# Exploring side-chain swaps in a minibinder for a streptococcal esterase

The target is an esterase from Streptococcus, or possibly one domain of it.

Target sequence: MRKTKKIHLIGDSLFARNEGYDKPAIETFLLKKDPQLIIYNSSVAGDATKDVLNRMSAILSVERCDQVIILIGTNDLALNKQVPLPEFQENLLKIIMSLKEKYPANQITFLSPSPVDEEKQHYRNNRLIENYAKIIMTVSQKEECHFVNLYQLFLEAANQTSLSQLLEGSLDDGLHFGSSGYSLLADMILEQL

Starting binder sequence: MKLTPEEKRNKEILKEMGDVRVEAQNVSLKIIEKGGDPEATKKEQKEYNSLMKEFKALKSKLQ

This is the structural model for those sequences.
């Protein structure tokens, strides 16, 4: 028996940007791969963990979904924003505790931040991303949530193509995805459903 | 196309800031692994503060 899936995306510009489509690019790619998917997207460009936490009441008011998928941390680690790791950990715990008011842990999935092309991206580096990804992994697994290491998966995919091709979004900033990056992200999300 | 002297200087400062920040966050990971116990992490906290002073000094040079 076929079951319509509902998902709730929570994050920053990696979930929010349209990239020339009439809706967020990640939604466009997800719907291409599964046209029956129902998507709620509460992502806001530029958000760090504290921004997500501050609007958690609005996030929790959204219709109940089968999975909540969180992609956050890319702005926390940026040299011009800099949420320290202990504060980042505390914010993640608060986000998880709020989500658990509505969802069991096995319906909550955290994605790590993706890697950057350091030739083009100067406010982030991959060593910082690894540090923040480790905190996301540790906290989410301790709280029995699912974790997807998007950082590692994007690096593995780059062996077949290149990191710069995955990250050739219209801003040309070595961070935002092009079509192949969004297709990969959509595949990783669908594997969780 | 070609970087101005100011743009080149800023990129070098950002690279140094990134290196210092990585070292500071490596120290933060040690603090977290010890449960944040103030007595057990006193050395790491001093090291973190010293690295963050260096970071702020670098940041103040950005134009």
């Amino acid at each position: 028996m076929r079951k319509t899936k509902k998902i709730h995306l929570i994050g920053d510009s990696l979930f929010a940007r349209n990239e020339g489509y009439d809706k967020p690019a990640i939604e466009t790619f997800l719907l291409k791969k599964d046209p029956q998917l129902i998507i709620y997207n509460s992502s806001v460009a530029g958000d760090a963990t504290k921004d997500v936490l501050n609007r958690m009441s609005a996030i929790l008011s959204v219709e109940r979904c089968d999975q909540v998928i969180i992609l956050i941390g890319t702005n926390d680690l940026a040299l011009n924003k800099q949420v320290p790791l202990p504060e980042f950990q505390e914010n993640l715990l608060k986000i998880i505790m709020s989500l658990k008011e509505k969802y069991p842990a096995n319906q909550i999935t955290f994605l790590s931040p993706s890697p950057v092309d350091e030739e083009k991206q100067h406010y982030r580096n991959n060593r910082l991303i690894e540090n923040y990804a480790k905190i996301i992994m540790t906290v989410s697994q301790k709280e029995e949530c699912h974790f997807v290491n998007l950082y590692q998966l994007f690096l593995e995919a780059a062996n077949q193509t290149s990191l710069s091709q995955l990250l050739e979004g219209s801003l040309d900033d070595g961070l935002h995805f092009g079509s192949s990056g969004y297709s990969l992200l959509a595949d990783m999300i669908l594997e969780q459903l | 196309m070609k970087l101005t002297p100011e743009e080149k200087r800023n990129k070098e400062i950002l690279k140094e800031m990134g290196d210092v920040r990585v070292e500071a966050q490596n120290v933060s990971l040690k603090i977290i692994e010890k449960g944040g116990d103030p007595e057990a992490t006193k050395k790491e906290q001093k090291e973190y503060n010293s690295l963050m002073k260096e970071f702020k000094a670098l940041k103040s040079k950005l134009q």

All structures and binding effects described here come from computation, not experiment.

## Step 1: L14V, G18S, N26Q, I32L

With L14V, G18S, N26Q and I32L, the binder scored far below the starting design. Originally, L14 had rested against target Y123, G18 had grazed target L79 and N125, N26 had hydrogen-bonded to target N131, and I32 had covered target L85 and P86. The variant could not be placed reliably on the target, so the responsible swap remained unknown.

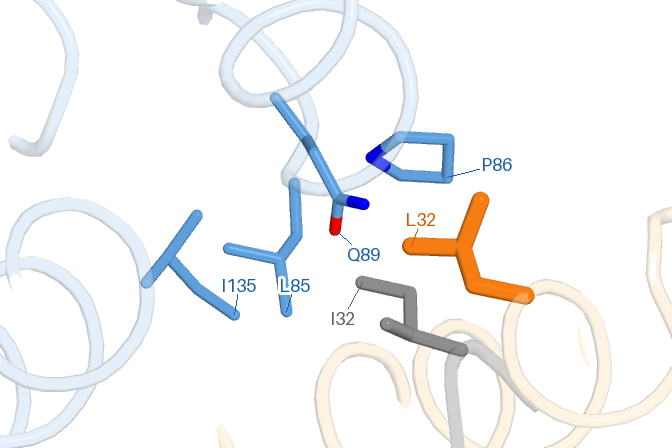
I32L is shown with target L85, P86, Q89 and I135, with the old side chain in gray, the new one in orange and target residues in blue. Here and below, any dashes link polar atoms that lie close in one sampled model; a bond that most other predictions lack is treated as absent in the text.

## Step 2: R21E, V22F, E33S, Y48K

Combining R21E, V22F, E33S and Y48K gave a far poorer predicted binder than the start. E21 kept a hydrogen bond to target Q82 but no longer packed against it, while F22 touched the same target residues as valine, R127 and L128. S33 lost the salt bridge to target K134, and position 48 remained peripheral. Binder Q25 and N26 also lost their original hydrogen bonds, suggesting a wider disturbance.

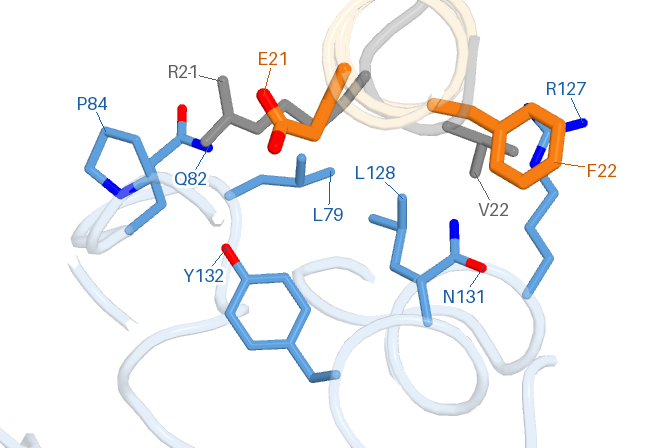
R21E and V22F are shown near target Q82, R127 and L128.

## Step 3: K8R

K8R scored level with the starting design, which remained the best design so far. Neither positively charged side chain made lasting contact with the target.

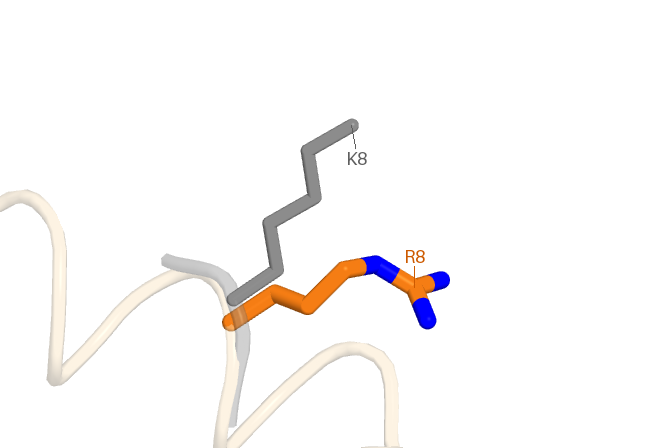
K8R is shown, with no target residue close enough to draw.

## Step 4: R21L

R21L was predicted to bind better and became the best design so far. Leucine gave up arginine's hydrogen bond to target Q82 but still packed against target L79, Q82 and L128, and binder M17 now reached L79 too. A nonpolar side chain plausibly suited the two target leucines. However, binder Q25, S28 and F55 each lost a contact, so the contacts only partly explained the gain.

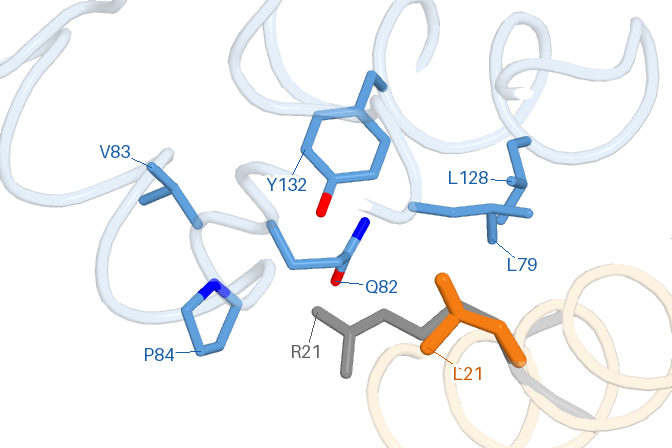
R21L is shown beside target L79, Q82 and L128.

## Step 5: Q25S, N26E

The pair Q25S and N26E scored above the R21L design, and both swaps were carried forward. Q25 had touched target L85 and hydrogen-bonded to target Q82. The smaller S25 bonded instead to target N131, formerly N26's partner, while the negatively charged E26 formed a salt bridge with target R127. Binder S28 regained target L85, and I32 reached target Q89 and I135. The helix may have settled more snugly, though neither swap was tested alone.

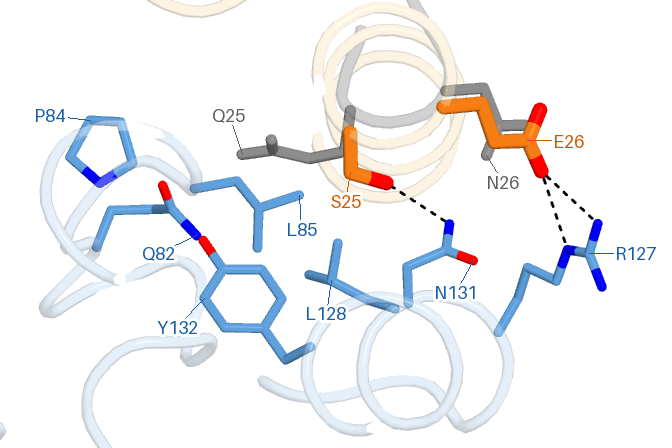
Q25S and N26E are shown near target L85, R127 and N131.

## Step 6: L29Y, F55L

Together, L29Y and F55L were predicted to bind worse than the best design so far, from step 5. L29 had lain against target N131, K134 and I135, whereas tyrosine touched only I135. Shrinking binder F55 removed its contact with target Q82. Either loss of packing could have mattered.

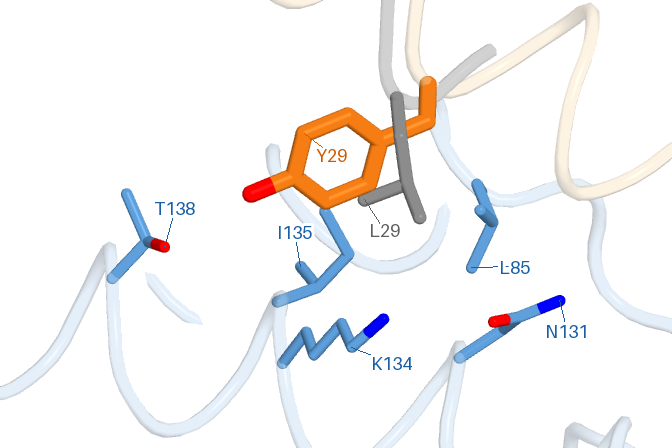
L29Y is shown facing target N131, K134 and I135.

## Step 7: K8R

K8R, now applied to the step 5 design, again left predicted binding essentially unchanged and was not kept. Position 8 still had no steady partner on the target.

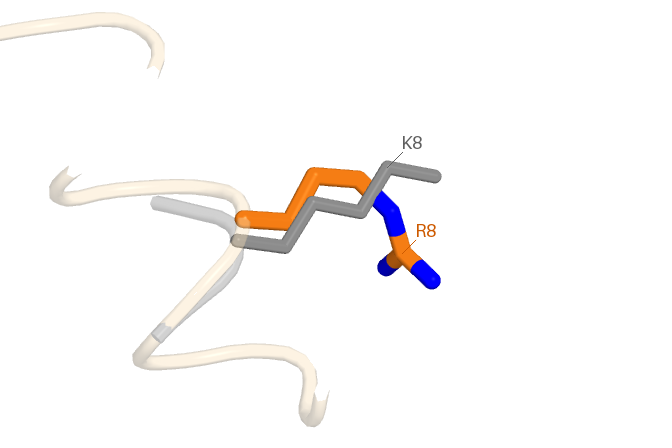
K8R appears without any target residue near enough to draw.

## Step 8: K11T, V22Y, S25H, Y48I

The variant carrying K11T, V22Y, S25H and Y48I scored far below the best design so far. T11 only brushed target H122, Y22 lost target L128, and I48 lost target P86. H25 kept the hydrogen bond to target N131 and added packing against target L85, L128, N131 and Y132. Meanwhile, binder D19 replaced E26 as the partner of target R127, and binder L29 lost target N131 and I135. The larger rings at 22 and 25 may have pushed their neighbours out of place.

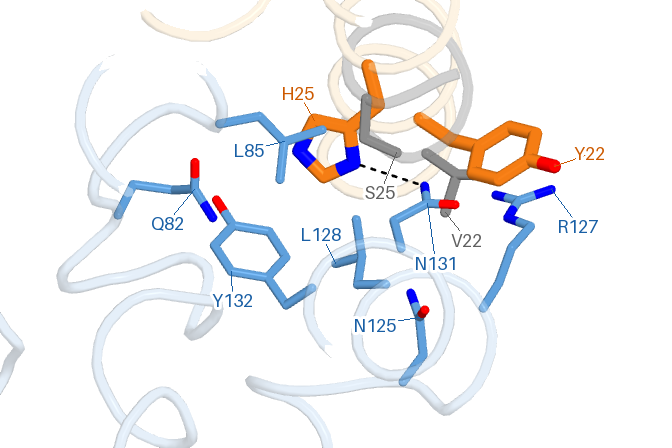
S25H and V22Y are shown near target R127, L128, N131 and Y132.

## Step 9: K11I, E26D

K11I with E26D scored about the same as the best design so far and was not adopted. Isoleucine packed against target H122 as lysine had, so that contact needed no charge. The shorter D26 preserved the salt bridge to target R127 and added a hydrogen bond to target N131, while binder L29 lost target K134.

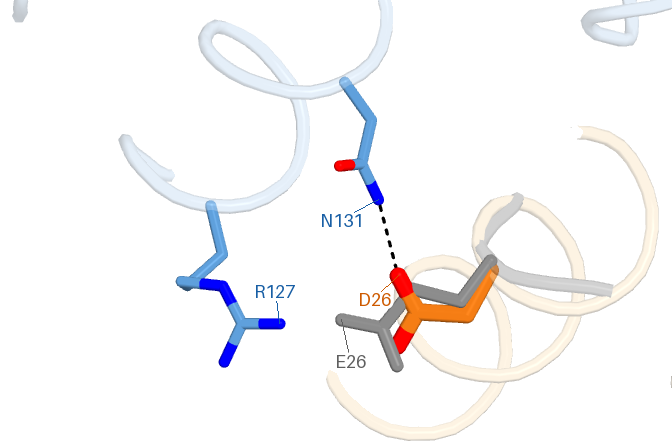
E26D is shown with target R127 and N131.

## Step 10: K11R, E26R

Swapping in K11R and E26R gave neither a better nor a poorer predicted binder, so the step 5 design stayed. R11 added a hydrogen bond to target H122. R26 lost the salt bridge to target R127 and only skimmed target N131. Either the effects cancelled or the bridge contributed little.

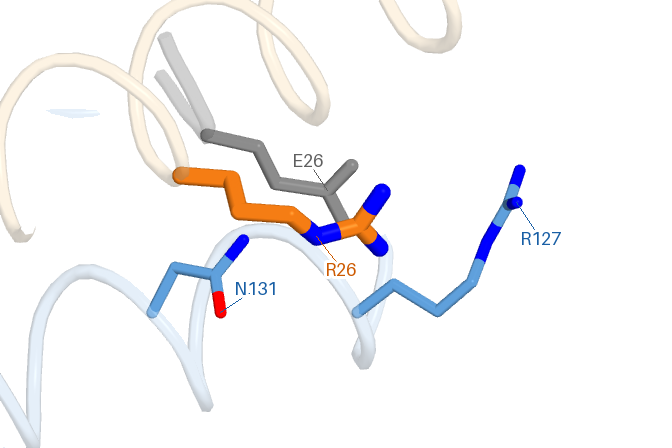
E26R is shown with target R127 and N131.

## Step 11: E26Q, Y48F

E26Q plus Y48F scored on a par with the best design so far and was left behind. Neutral Q26 made only glancing contact with target R127 and N131. F48 met target P86 just as tyrosine had, without needing the hydroxyl, and binder M52 gained contact with target P84.

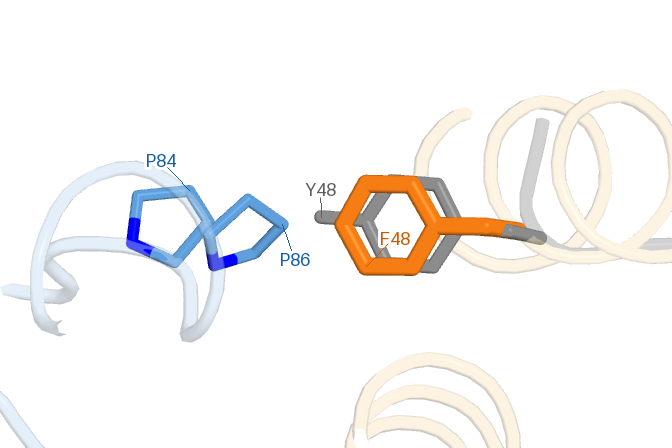
Y48F is shown beside target P84 and P86.

## Step 12: E26Q, E39K

Pairing E26Q with E39K made no clear difference to predicted binding, and the best design so far stood. Binder loop position 39 had no steady target contact with either charge. Q26 again gave up the salt bridge to target R127, strengthening the inference that it was dispensable.

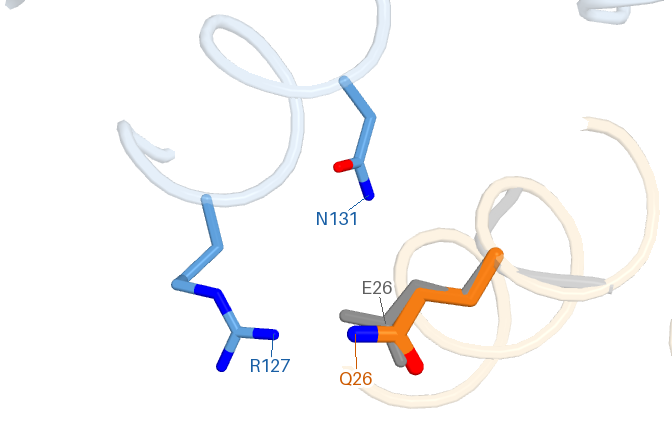
E26Q is shown with target R127 and N131.

## Step 13: M17F

On its own, M17F was predicted to bind worse than the best design so far. Phenylalanine touched target L79 as methionine had, but binder L21 lost its own contact with that residue. The rigid ring may have crowded a space that flexible methionine could share.

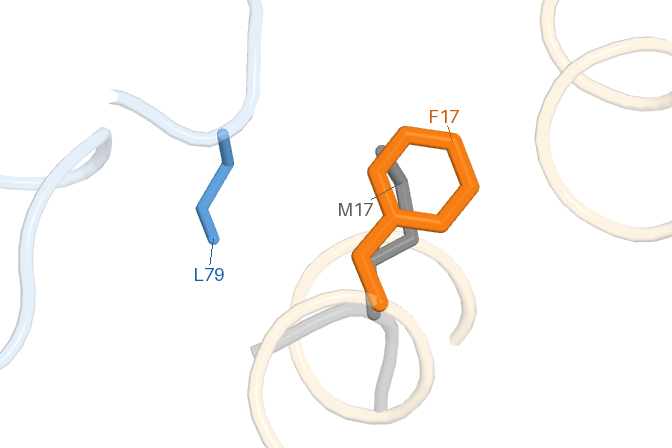
M17F is shown against target L79.

## Step 14: G18E, L21A, E26K, I32V

A far poorer predicted binder resulted from G18E, L21A, E26K and I32V. E18 gained packing and a hydrogen bond with target N125, but A21 lost target L79 and Q82, retaining only L128. V32 lost target Q89, and binder M17 lost target L79. K26 put a positive charge near target R127, although arginine had been tolerated at 26 in step 10. Reduced packing was a plausible cause, but no swap was isolated.

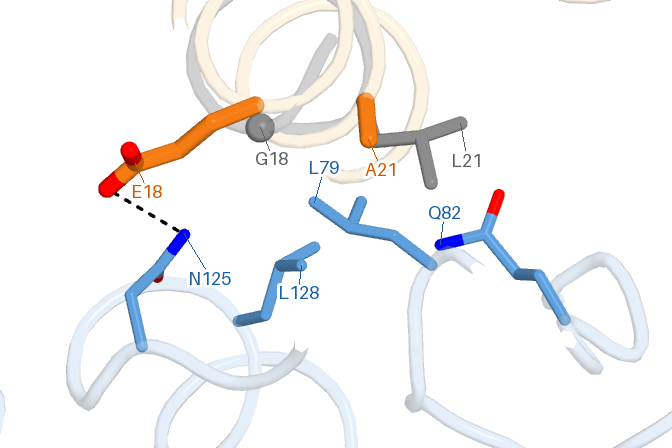
L21A and G18E are shown near target L79, Q82, N125 and L128.

## Step 15: V22E

V22E alone scored below the best design so far. Valine had packed against target R127 and L128. Glutamate kept R127 and hydrogen-bonded to target N125, but abandoned L128. The new polar contact apparently did not make up for the lost hydrophobic one.

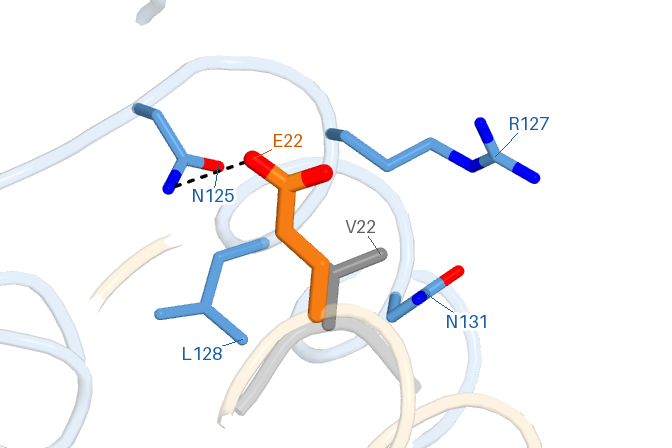
V22E is shown among target N125, R127, L128 and N131.

## Step 16: L21F, E26Q

With L21F and E26Q, the design was predicted to bind worse than the best design so far. F21 kept leucine's contacts and added target Y132, while Q26 exchanged the salt bridge for a hydrogen bond to target N131. Because E26Q had been tolerated twice, phenylalanine was the likelier cause, though its contacts did not show why.

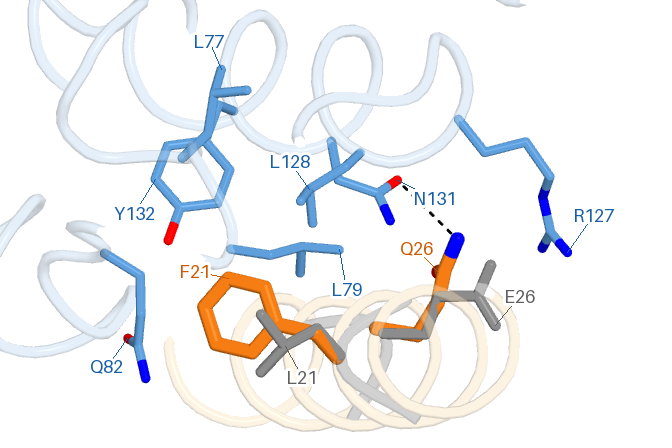
L21F and E26Q are shown near target L79, L128, N131 and Y132.

## Step 17: L21R, E33A, G36L, K56D

L21R, E33A, G36L and K56D together scored above the step 5 design and were all kept. The restored R21 packed against target L79, Q82 and L128 and hydrogen-bonded to Q82 and now also target Y132. In the binder's loop, L36 gave target P86 a nonpolar partner where glycine had offered none. Binder I32 moved from target Q89 onto L85 and P86. Positions 33 and 56 had no steady target contact before or after. Since leucine had outscored arginine in step 4, the gain may have come from the other swaps or from arginine's changed surroundings.

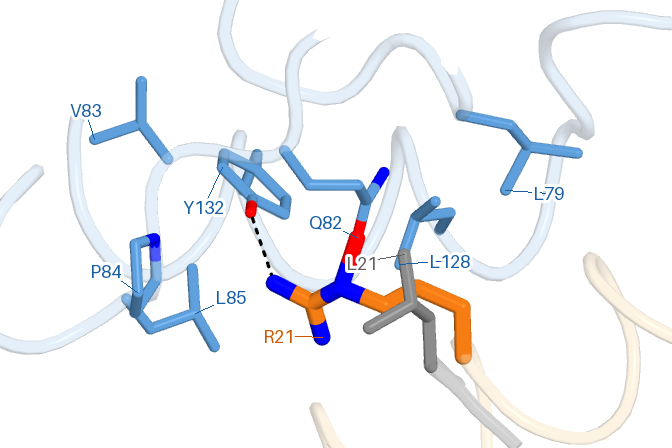
L21R is shown with target L79, Q82, L128 and Y132.

## The final design

The step 17 design was the best overall, with a confidently modelled interface, and was predicted to bind far better than the start. It differed from the start by Q25S, N26E, E33A, G36L and K56D.

Final binder sequence: MKLTPEEKRNKEILKEMGDVRVEASEVSLKIIAKGLDPEATKKEQKEYNSLMKEFDALKSKLQ

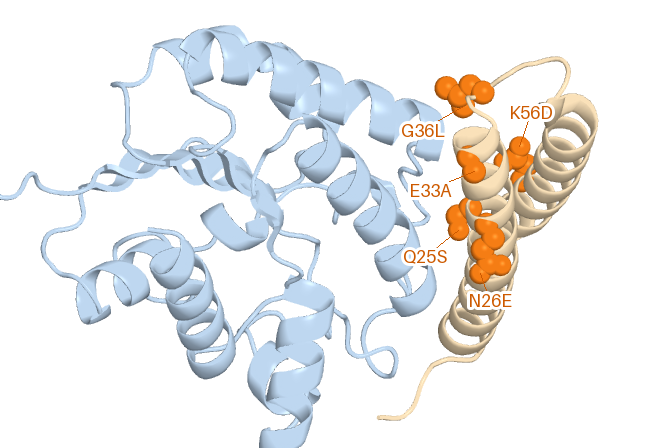
The final complex shows the target in pale blue, the binder in pale orange and the side chains that differ from the start as orange spheres.

## What this target wants from a binder

The predictions favored a first helix that covered the target's exposed nonpolar side chains. Around target L79, Q82 and L128, that meant flexible methionine at binder position 17, leucine or arginine at 21 and compact valine at 22, supported by F55 from the second helix. Around target L85, P86 and I135, the best design used aliphatic L29, I32 and L36 alongside S28.

Between these patches, the predictions favored a small hydrogen-bonding serine at 25 facing target N131, though that swap was never isolated. Position 26 tolerated acidic, neutral and basic residues, so its salt bridge appeared optional. Position 11 accepted lysine, arginine or isoleucine against target H122, next to binder L14 on target Y123.

The clearest swaps to avoid were phenylalanine at 17 and glutamate at 22, each predicted to weaken binding on its own. Aromatic rings at 21, 22, 25 or 29, and alanine or glutamate at 21, appeared only in poorer predicted binders, but always with other swaps. Extra contacts did not guarantee better predicted binding, especially when existing packing was lost.